Mutating a nanobody against a DUF2249 domain

The surface this nanobody covered was mostly helical, made of two helical stretches and the loop leading into the second. It belonged to a DUF2249 domain-containing protein from Rhodospirillales, and the sequence used may be just one domain of that protein. All the complexes described here were modelled, so every binding outcome is a prediction rather than a measurement.

Target sequence: MPQATSHSTESIVDVRTLVPAQRHAKIFELVNGLAPGASFILVNDHDPKPLYYQLEAEYPKQFTWTYVERGPEVWRVAIGKIAQAA

Starting nanobody: QVQLVESGGGLVQPGGSLRLSCAASGFTVSSYLLAWFRQAPGKEREGVSWLSSRGGGSTYVDSVKDRFTISRHNANNTVYLQMNMLKPEDTAIYYCAALEGKRLGALDGDDYYWGQGTQVTVSS

Predicted starting complex, target first:
């Protein structure tokens, strides 16, 4: 079937079609809603490295960041929250 | 109104050092995420270092780690970037940047406030 995902909690989030305000709100929701050990793949039209630096600066050692595709046209990054003792 | 004014750029030999300063007005540096970016000729602007708005310390890209140090001096509302062991690859315009600390989800540089930039040239 051609549909990339069919699950309501699926890990792929494409923000390329959202206006900036919607992108910020979506990222805020996804990052704050990540359960320990969970992850999602962010799909963007450019390197989302500013978010990486924000996460590393504001939440050191709490998130993982793995490039799945490194452009030049499509950028995919797996962003996960580590499993830590609360 | 927010202003960031960089200074301290210049021409330096490889292996040399420079200290960049960024005087902030219109906000208190202690409440913002503070950053240095750079843009080399023909390249996209890239982040270099970040200083947490929440006391979480500093972060550096691998290429400058252990050579560059970001710091904040709250009394004079200024951000610094100490650059040691400079290489020709560090040649760029360096920009001071600030992001309000509660604004999670910055995907673009346009989400930050920016200074005018200061040129750093590392050449023998």

Residues are numbered sequentially along each chain, not by an antibody scheme. At the start, the nanobody's CDR1 and CDR2 lay against target Tyr53 through Glu58, while CDR3 reached across to target His24, Ile27 and His46. Each candidate was built on the best design so far and compared with it.

The first candidate changed Leu33 to Tyr in CDR1 and Leu107 to Ile in CDR3, and predicted binding worsened. Leu33 had rested on target Gln54, Ala57 and Glu58, and Leu107 on target Arg23, Ile27 and Leu51. The variant could not be placed reliably, so the cause was uncertain and neither mutation could be singled out. The starting design stayed.

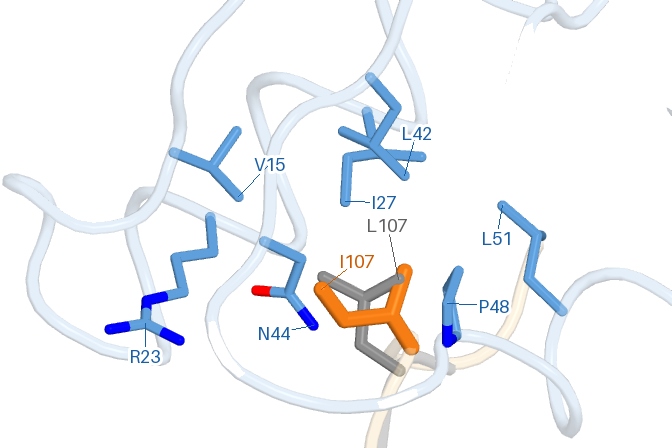
Leu107 to Ile near target Arg23, Ile27 and Leu51, with the old side chain in gray, the new one in orange and target residues in blue. Only one of the repeated predictions is pictured each time, with dashes for its possible hydrogen bonds; the text goes by what most predictions agree on, which may be fewer bonds.

The variant with Gly105 to Leu, in CDR3, was predicted to bind more readily than the best design so far. Glycine had offered only a backbone hydrogen bond to target Gln54, whereas leucine settled against target Ile27, Phe28 and Val31. Covering that hydrophobic patch probably outweighed the hydrogen bonds that binder Arg103 lost to target His24 and Gln54. Leu105 was kept.

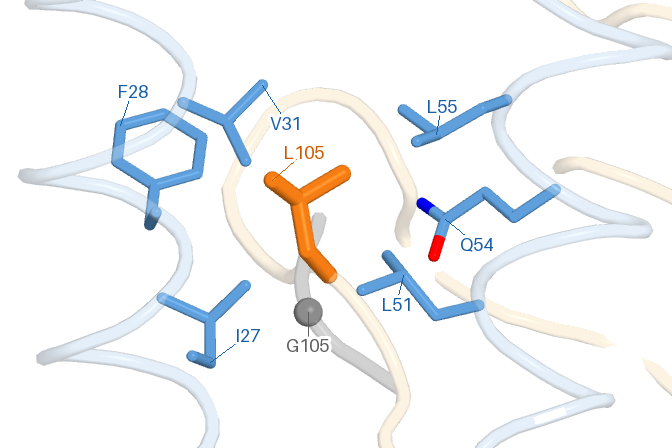
Gly105 to Leu beside target Ile27, Phe28 and Val31.

When it came to Leu105 to Thr with Ala106 to Gly, predicted binding got worse. The smaller, more polar threonine left the hydrophobic patch, touching target His24 and making a backbone hydrogen bond to Gln54 instead. Gly106 preserved alanine's backbone bond to target Gln54, so the uncovered patch seemed the likelier cause, though the mutations were not separated. Both were dropped.

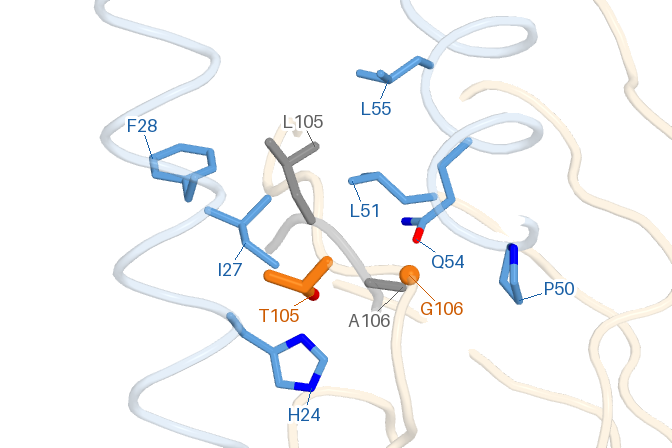
Leu105 to Thr and Ala106 to Gly near target His24, Ile27, Phe28 and Gln54.

Next came Leu105 to His with Leu107 to Trp, and modelled binding weakened. His105 also abandoned the patch for target His24. Trp107 lay on target Pro20 and Arg23, without leucine's contact with Ile27 or its backbone bond to His46. The binding pose shifted and binder residues 104 and 106 lost their backbone bonds to target Gln54, suggesting that these rings fitted poorly. Neither was kept.

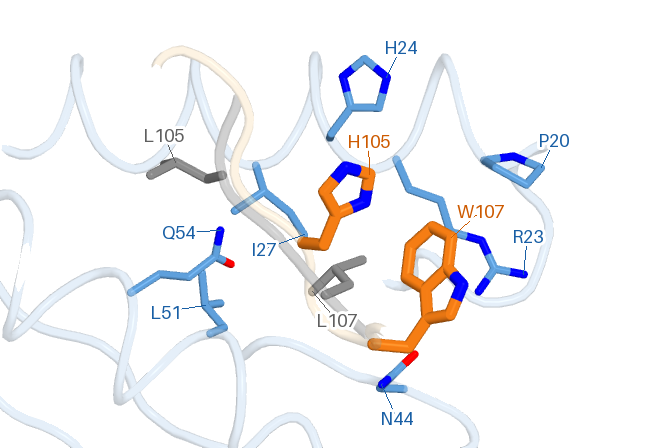
Leu105 to His and Leu107 to Trp near target Pro20, Arg23, His24 and Ile27.

A candidate carrying Leu99 to Gly, in CDR3, was predicted to bind far less readily and was discarded. Leucine had leaned on target Gln54, and without it no dependable pose emerged. That modest contact hardly explained so large a drop, though glycine may have loosened the base of the loop.

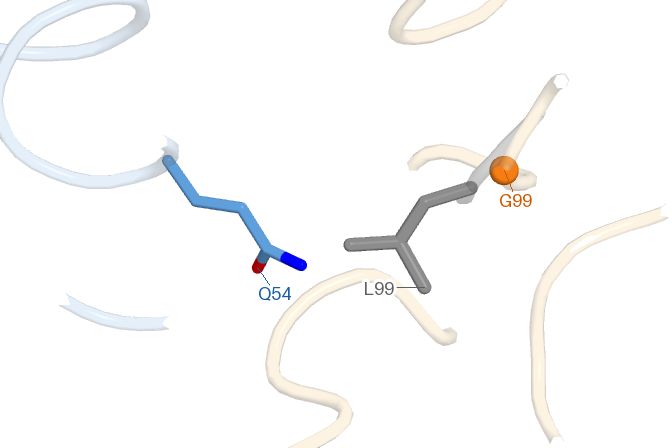
Leu99 to Gly beside target Gln54.

As for Leu33 to Phe with Gly109 to Tyr, predicted binding got better. Leu33 had been touching target Gln54 and Glu58, while phenylalanine lay across Tyr53, Gln54 and Ala57. In CDR3, Gly109 had only grazed target Pro50, but tyrosine covered both Pro50 and Tyr53. Aromatic rings pack well against proline and against each other, so either mutation could have helped. Both were carried forward.

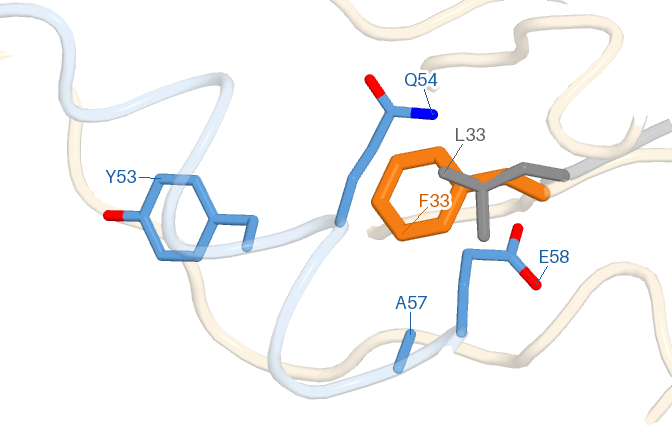
Leu33 to Phe with target Tyr53, Gln54, Ala57 and Glu58.

With Ser52 to Val in CDR2, computed binding worsened. Valine touched target Ala57 but could not replace serine's hydrogen bond to Glu58, and binder Arg54 also lost its salt bridge to that glutamate. A small hydrophobic contact was apparently poor compensation for depriving a charged group of its partners, and Ser52 stayed.

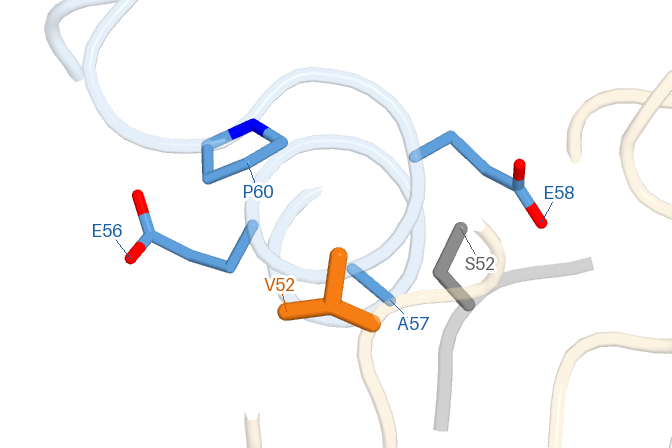
Ser52 to Val near target Ala57 and Glu58.

The Tyr109 to Val variant was expected to bind less readily than the best design so far. Where the ring had covered target Pro50 and Tyr53, valine only brushed Pro50, presumably because it was too short. Tyr109 was retained.

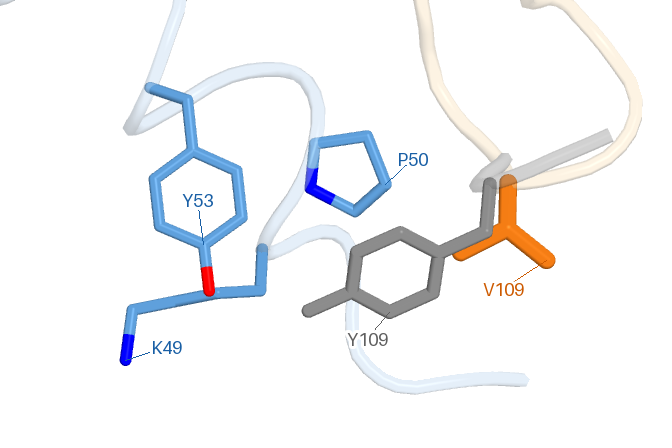
Tyr109 to Val near target Pro50 and Tyr53.

For binder Leu51 to Met, in CDR2, predicted binding stayed about where it was. Both side chains made only glancing contact with target Ala57, so the swap probably had little to act on. Binder Ala106 picked up a contact with target Pro50 without clear benefit, and the mutation was not adopted.

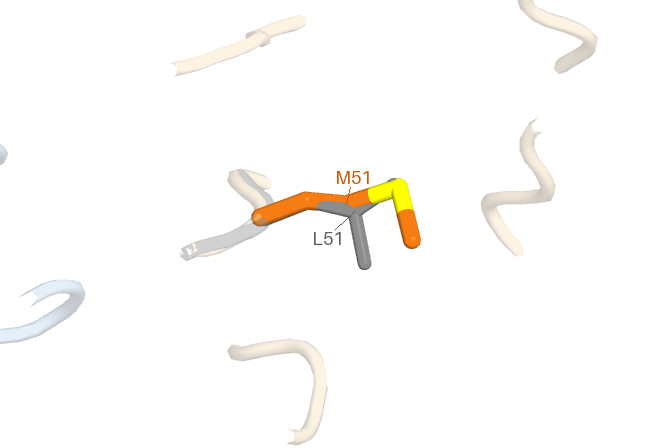
Binder Leu51 to Met, with no target residue close enough to be drawn.

Another candidate took Leu105 to Val, and predicted binding declined. Leucine by now touched target Ile27, Phe28, Val31, Leu51 and Gln54, and valine fell short of Val31 and Gln54. Since valine is also hydrophobic, this suggested that the patch needed reach as well as a nonpolar side chain. Leu105 stayed.

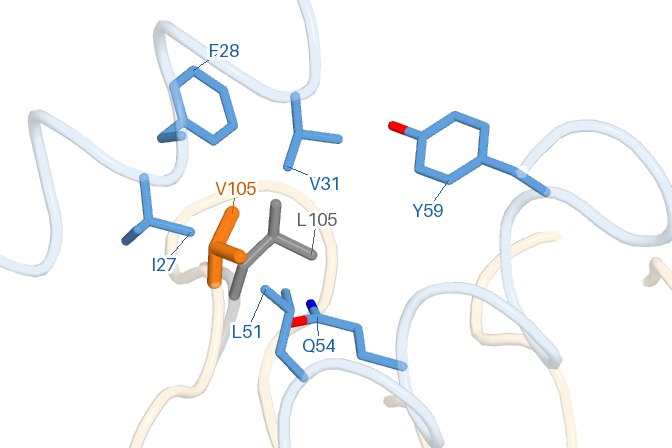
Leu105 to Val among target Ile27, Phe28, Val31, Leu51 and Gln54.

The variant with Asp108 to Gln, in CDR3, was predicted to bind more readily and became the best design so far. Aspartate was by then merely resting on target His46, whereas the longer, neutral glutamine also hydrogen bonded to it. Binder Leu107 gained contact with target Leu42 and a backbone bond to Asn44, and binder Ala106 met target Pro50. These gains apparently outweighed the loss of Ala106's backbone bond to target Leu51 and of binder Tyr109's contact with target Tyr53.

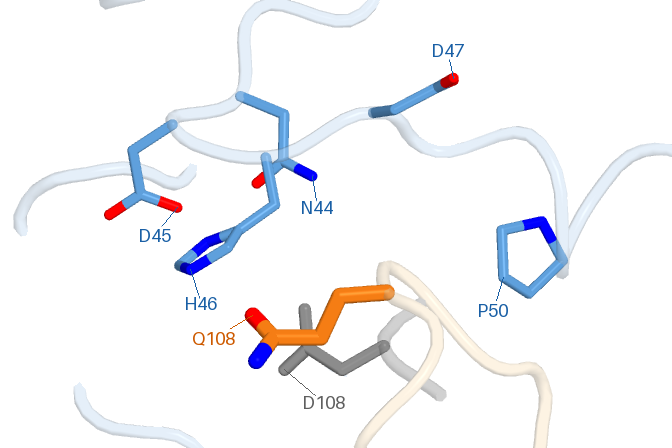
Asp108 to Gln near target Asn44, His46 and Asp47.

When it came to binder Leu51 to Ile with Tyr109 to Asn, modelled binding got worse. Isoleucine stayed as remote from target Ala57 as leucine had been, while asparagine gave up most of tyrosine's contact with target Pro50. The missing ring was the likelier cause, in line with the valine result at 109. Neither mutation was kept.

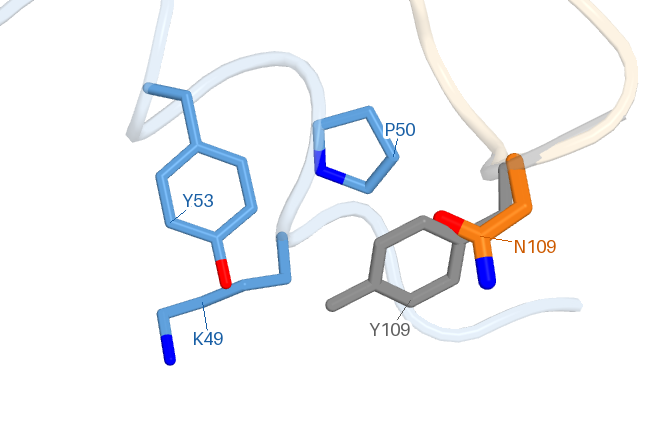
Tyr109 to Asn near target Lys49, Pro50 and Tyr53.

The next pair was Leu99 to Phe and Gly101 to Asn, both in CDR3, and predicted binding roughly held. The old residues were scarcely touching the target, whereas Phe99 pressed on target Gln54 and Asn101 hydrogen bonded to Gln54 and Glu58. However, binder Leu104 lost its backbone bond to target Gln54, and binder Ala106 left target Pro50. Gains and losses may have cancelled, and the pair was set aside.

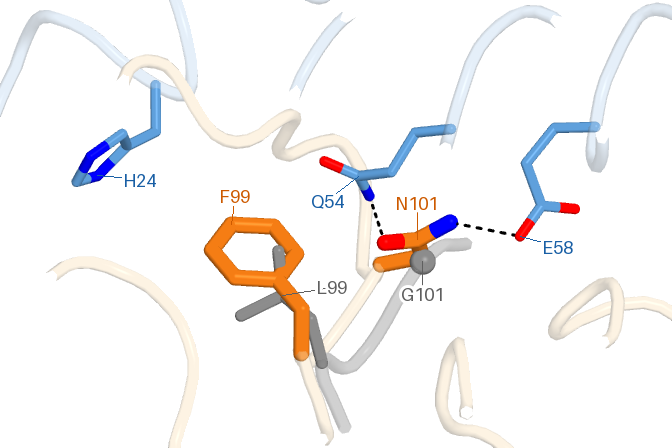
Leu99 to Phe and Gly101 to Asn near target His24, Gln54 and Glu58.

A candidate combining Ala106 to Val with Tyr109 to Gln was predicted to bind far less readily and was dropped. Val106 touched target His24 instead of Pro50, though it bonded through its backbone to Leu51 and Gln54. Gln109 only skimmed target Pro50, so both positions had let go of the proline. Binder Leu105 also lost its hold on target His24 and Ile27, and binder Leu107 its bond to target Asn44. The disturbance seemed to spread along CDR3, but could not be pinned on either mutation alone.

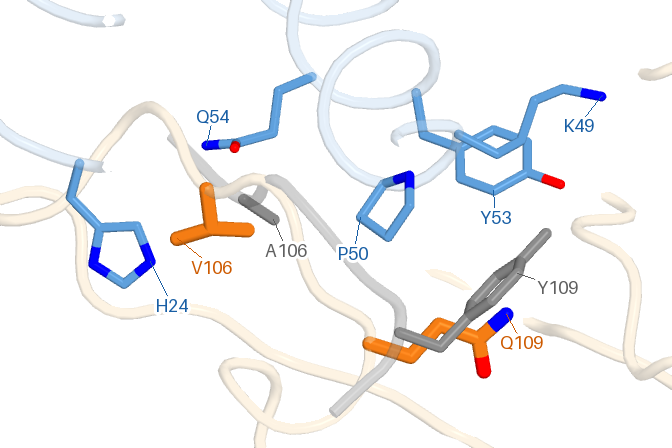
Ala106 to Val and Tyr109 to Gln near target His24, Pro50 and Gln54.

As for Trp50 to Leu with Ser53 to Ala, both in CDR2, predicted binding got better. Leucine touched target Tyr53 and Ala57 just as tryptophan had. Alanine lost serine's side-chain hydrogen bond to target Glu58 but kept the backbone one. These contacts did not explain the gain or show which mutation supplied it. Both were carried forward.

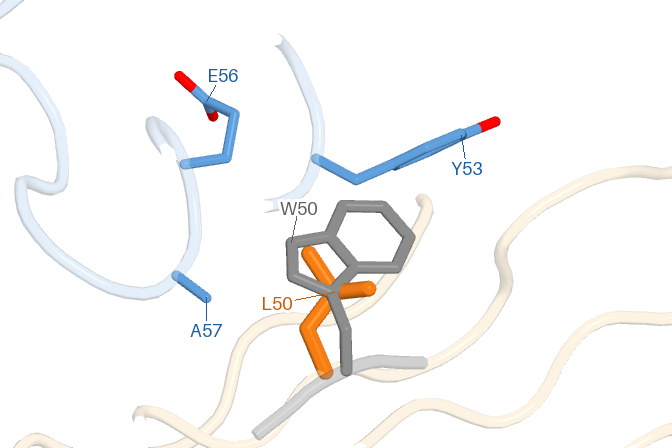
Trp50 to Leu beside target Tyr53, Glu56 and Ala57.

Then came Leu107 to Ile on its own, and computed binding worsened. Isoleucine preserved the contact with target Arg23 and the backbone bond to Asn44, but traded Ile27 and Leu42 for Val15. The two residues are the same size, so branching nearer the backbone probably suited this pocket less well. Leu107 stayed.

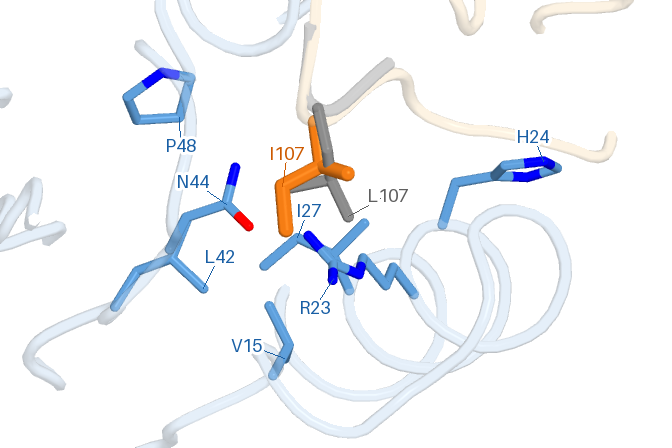
Leu107 to Ile among target Val15, Arg23, Ile27, Leu42 and Asn44.

The Leu50 to Gly variant was expected to bind less readily than the best design so far. Glycine lost target Tyr53 and hardly reached Ala57. Binder Ser52 and Thr59 made new contacts along that helix, but these apparently could not replace the missing hydrophobic side chain. Leu50 was retained.

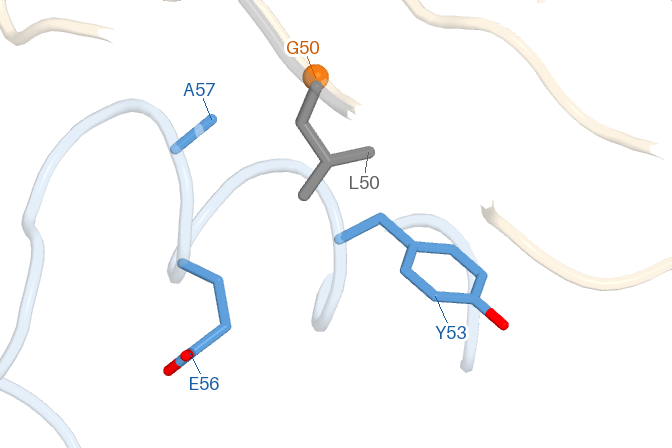
Leu50 to Gly near target Tyr53 and Ala57.

For Phe33 to Ile, predicted binding got far worse. Isoleucine touched target Gln54 and Glu58, much as the original leucine had, and lost the ring's contacts with Tyr53 and Ala57. Farther away, binder Leu107 lost target Leu42 and Asn44, and binder Gln108 no longer lay against target His46. The ring may therefore have helped seat the whole nanobody, and it stayed.

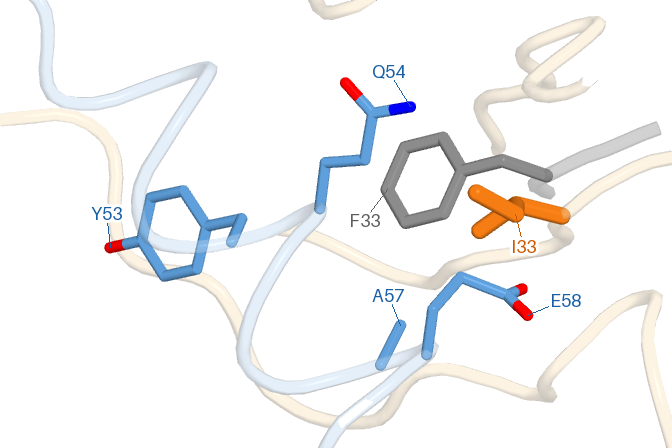
Phe33 to Ile near target Tyr53, Gln54, Ala57 and Glu58.

The best design overall carried Leu33 to Phe, Trp50 to Leu, Ser53 to Ala, Gly105 to Leu, Asp108 to Gln and Gly109 to Tyr. It was predicted to bind far better than the starting nanobody, with a confidently modelled interface.

Final nanobody: QVQLVESGGGLVQPGGSLRLSCAASGFTVSSYFLAWFRQAPGKEREGVSLLSARGGGSTYVDSVKDRFTISRHNANNTVYLQMNMLKPEDTAIYYCAALEGKRLLALQYDDYYWGQGTQVTVSS

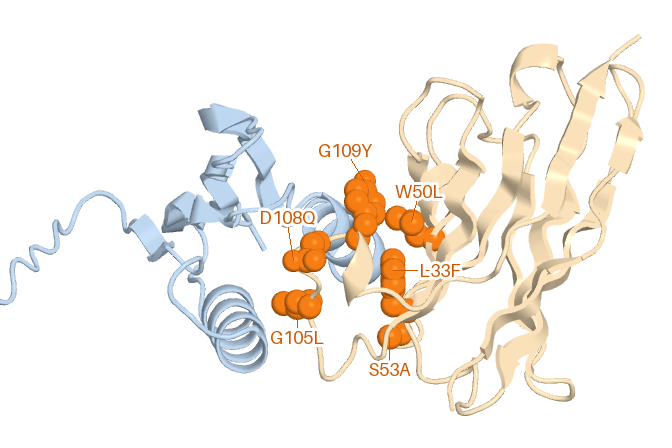
The whole final complex, with the target in pale blue, the nanobody in pale orange and the side chains that differ from the start as orange spheres.

Against this target, the predictions favored leucine at binder position 105, filling the patch around target Ile27, Phe28 and Val31, and leucine at 107, reaching target Ile27 and Leu42. They favored phenylalanine at binder position 33 and a hydrophobic side chain at 50, both over target Tyr53 and Ala57, along with an aromatic ring at 109 on target Pro50. The preferred polar partners were binder Gln108 for target His46 and binder Ser52 and Arg54 for target Glu58, with the CDR3 backbone bonding to target Gln54 and Asn44.

The predictions disfavored glycine at binder positions 50 and 99, valine at 52, isoleucine at 33 and 107, and losing the ring at 109. Shorter or polar residues at 105 also fared badly, although the polar ones were only tried alongside other mutations.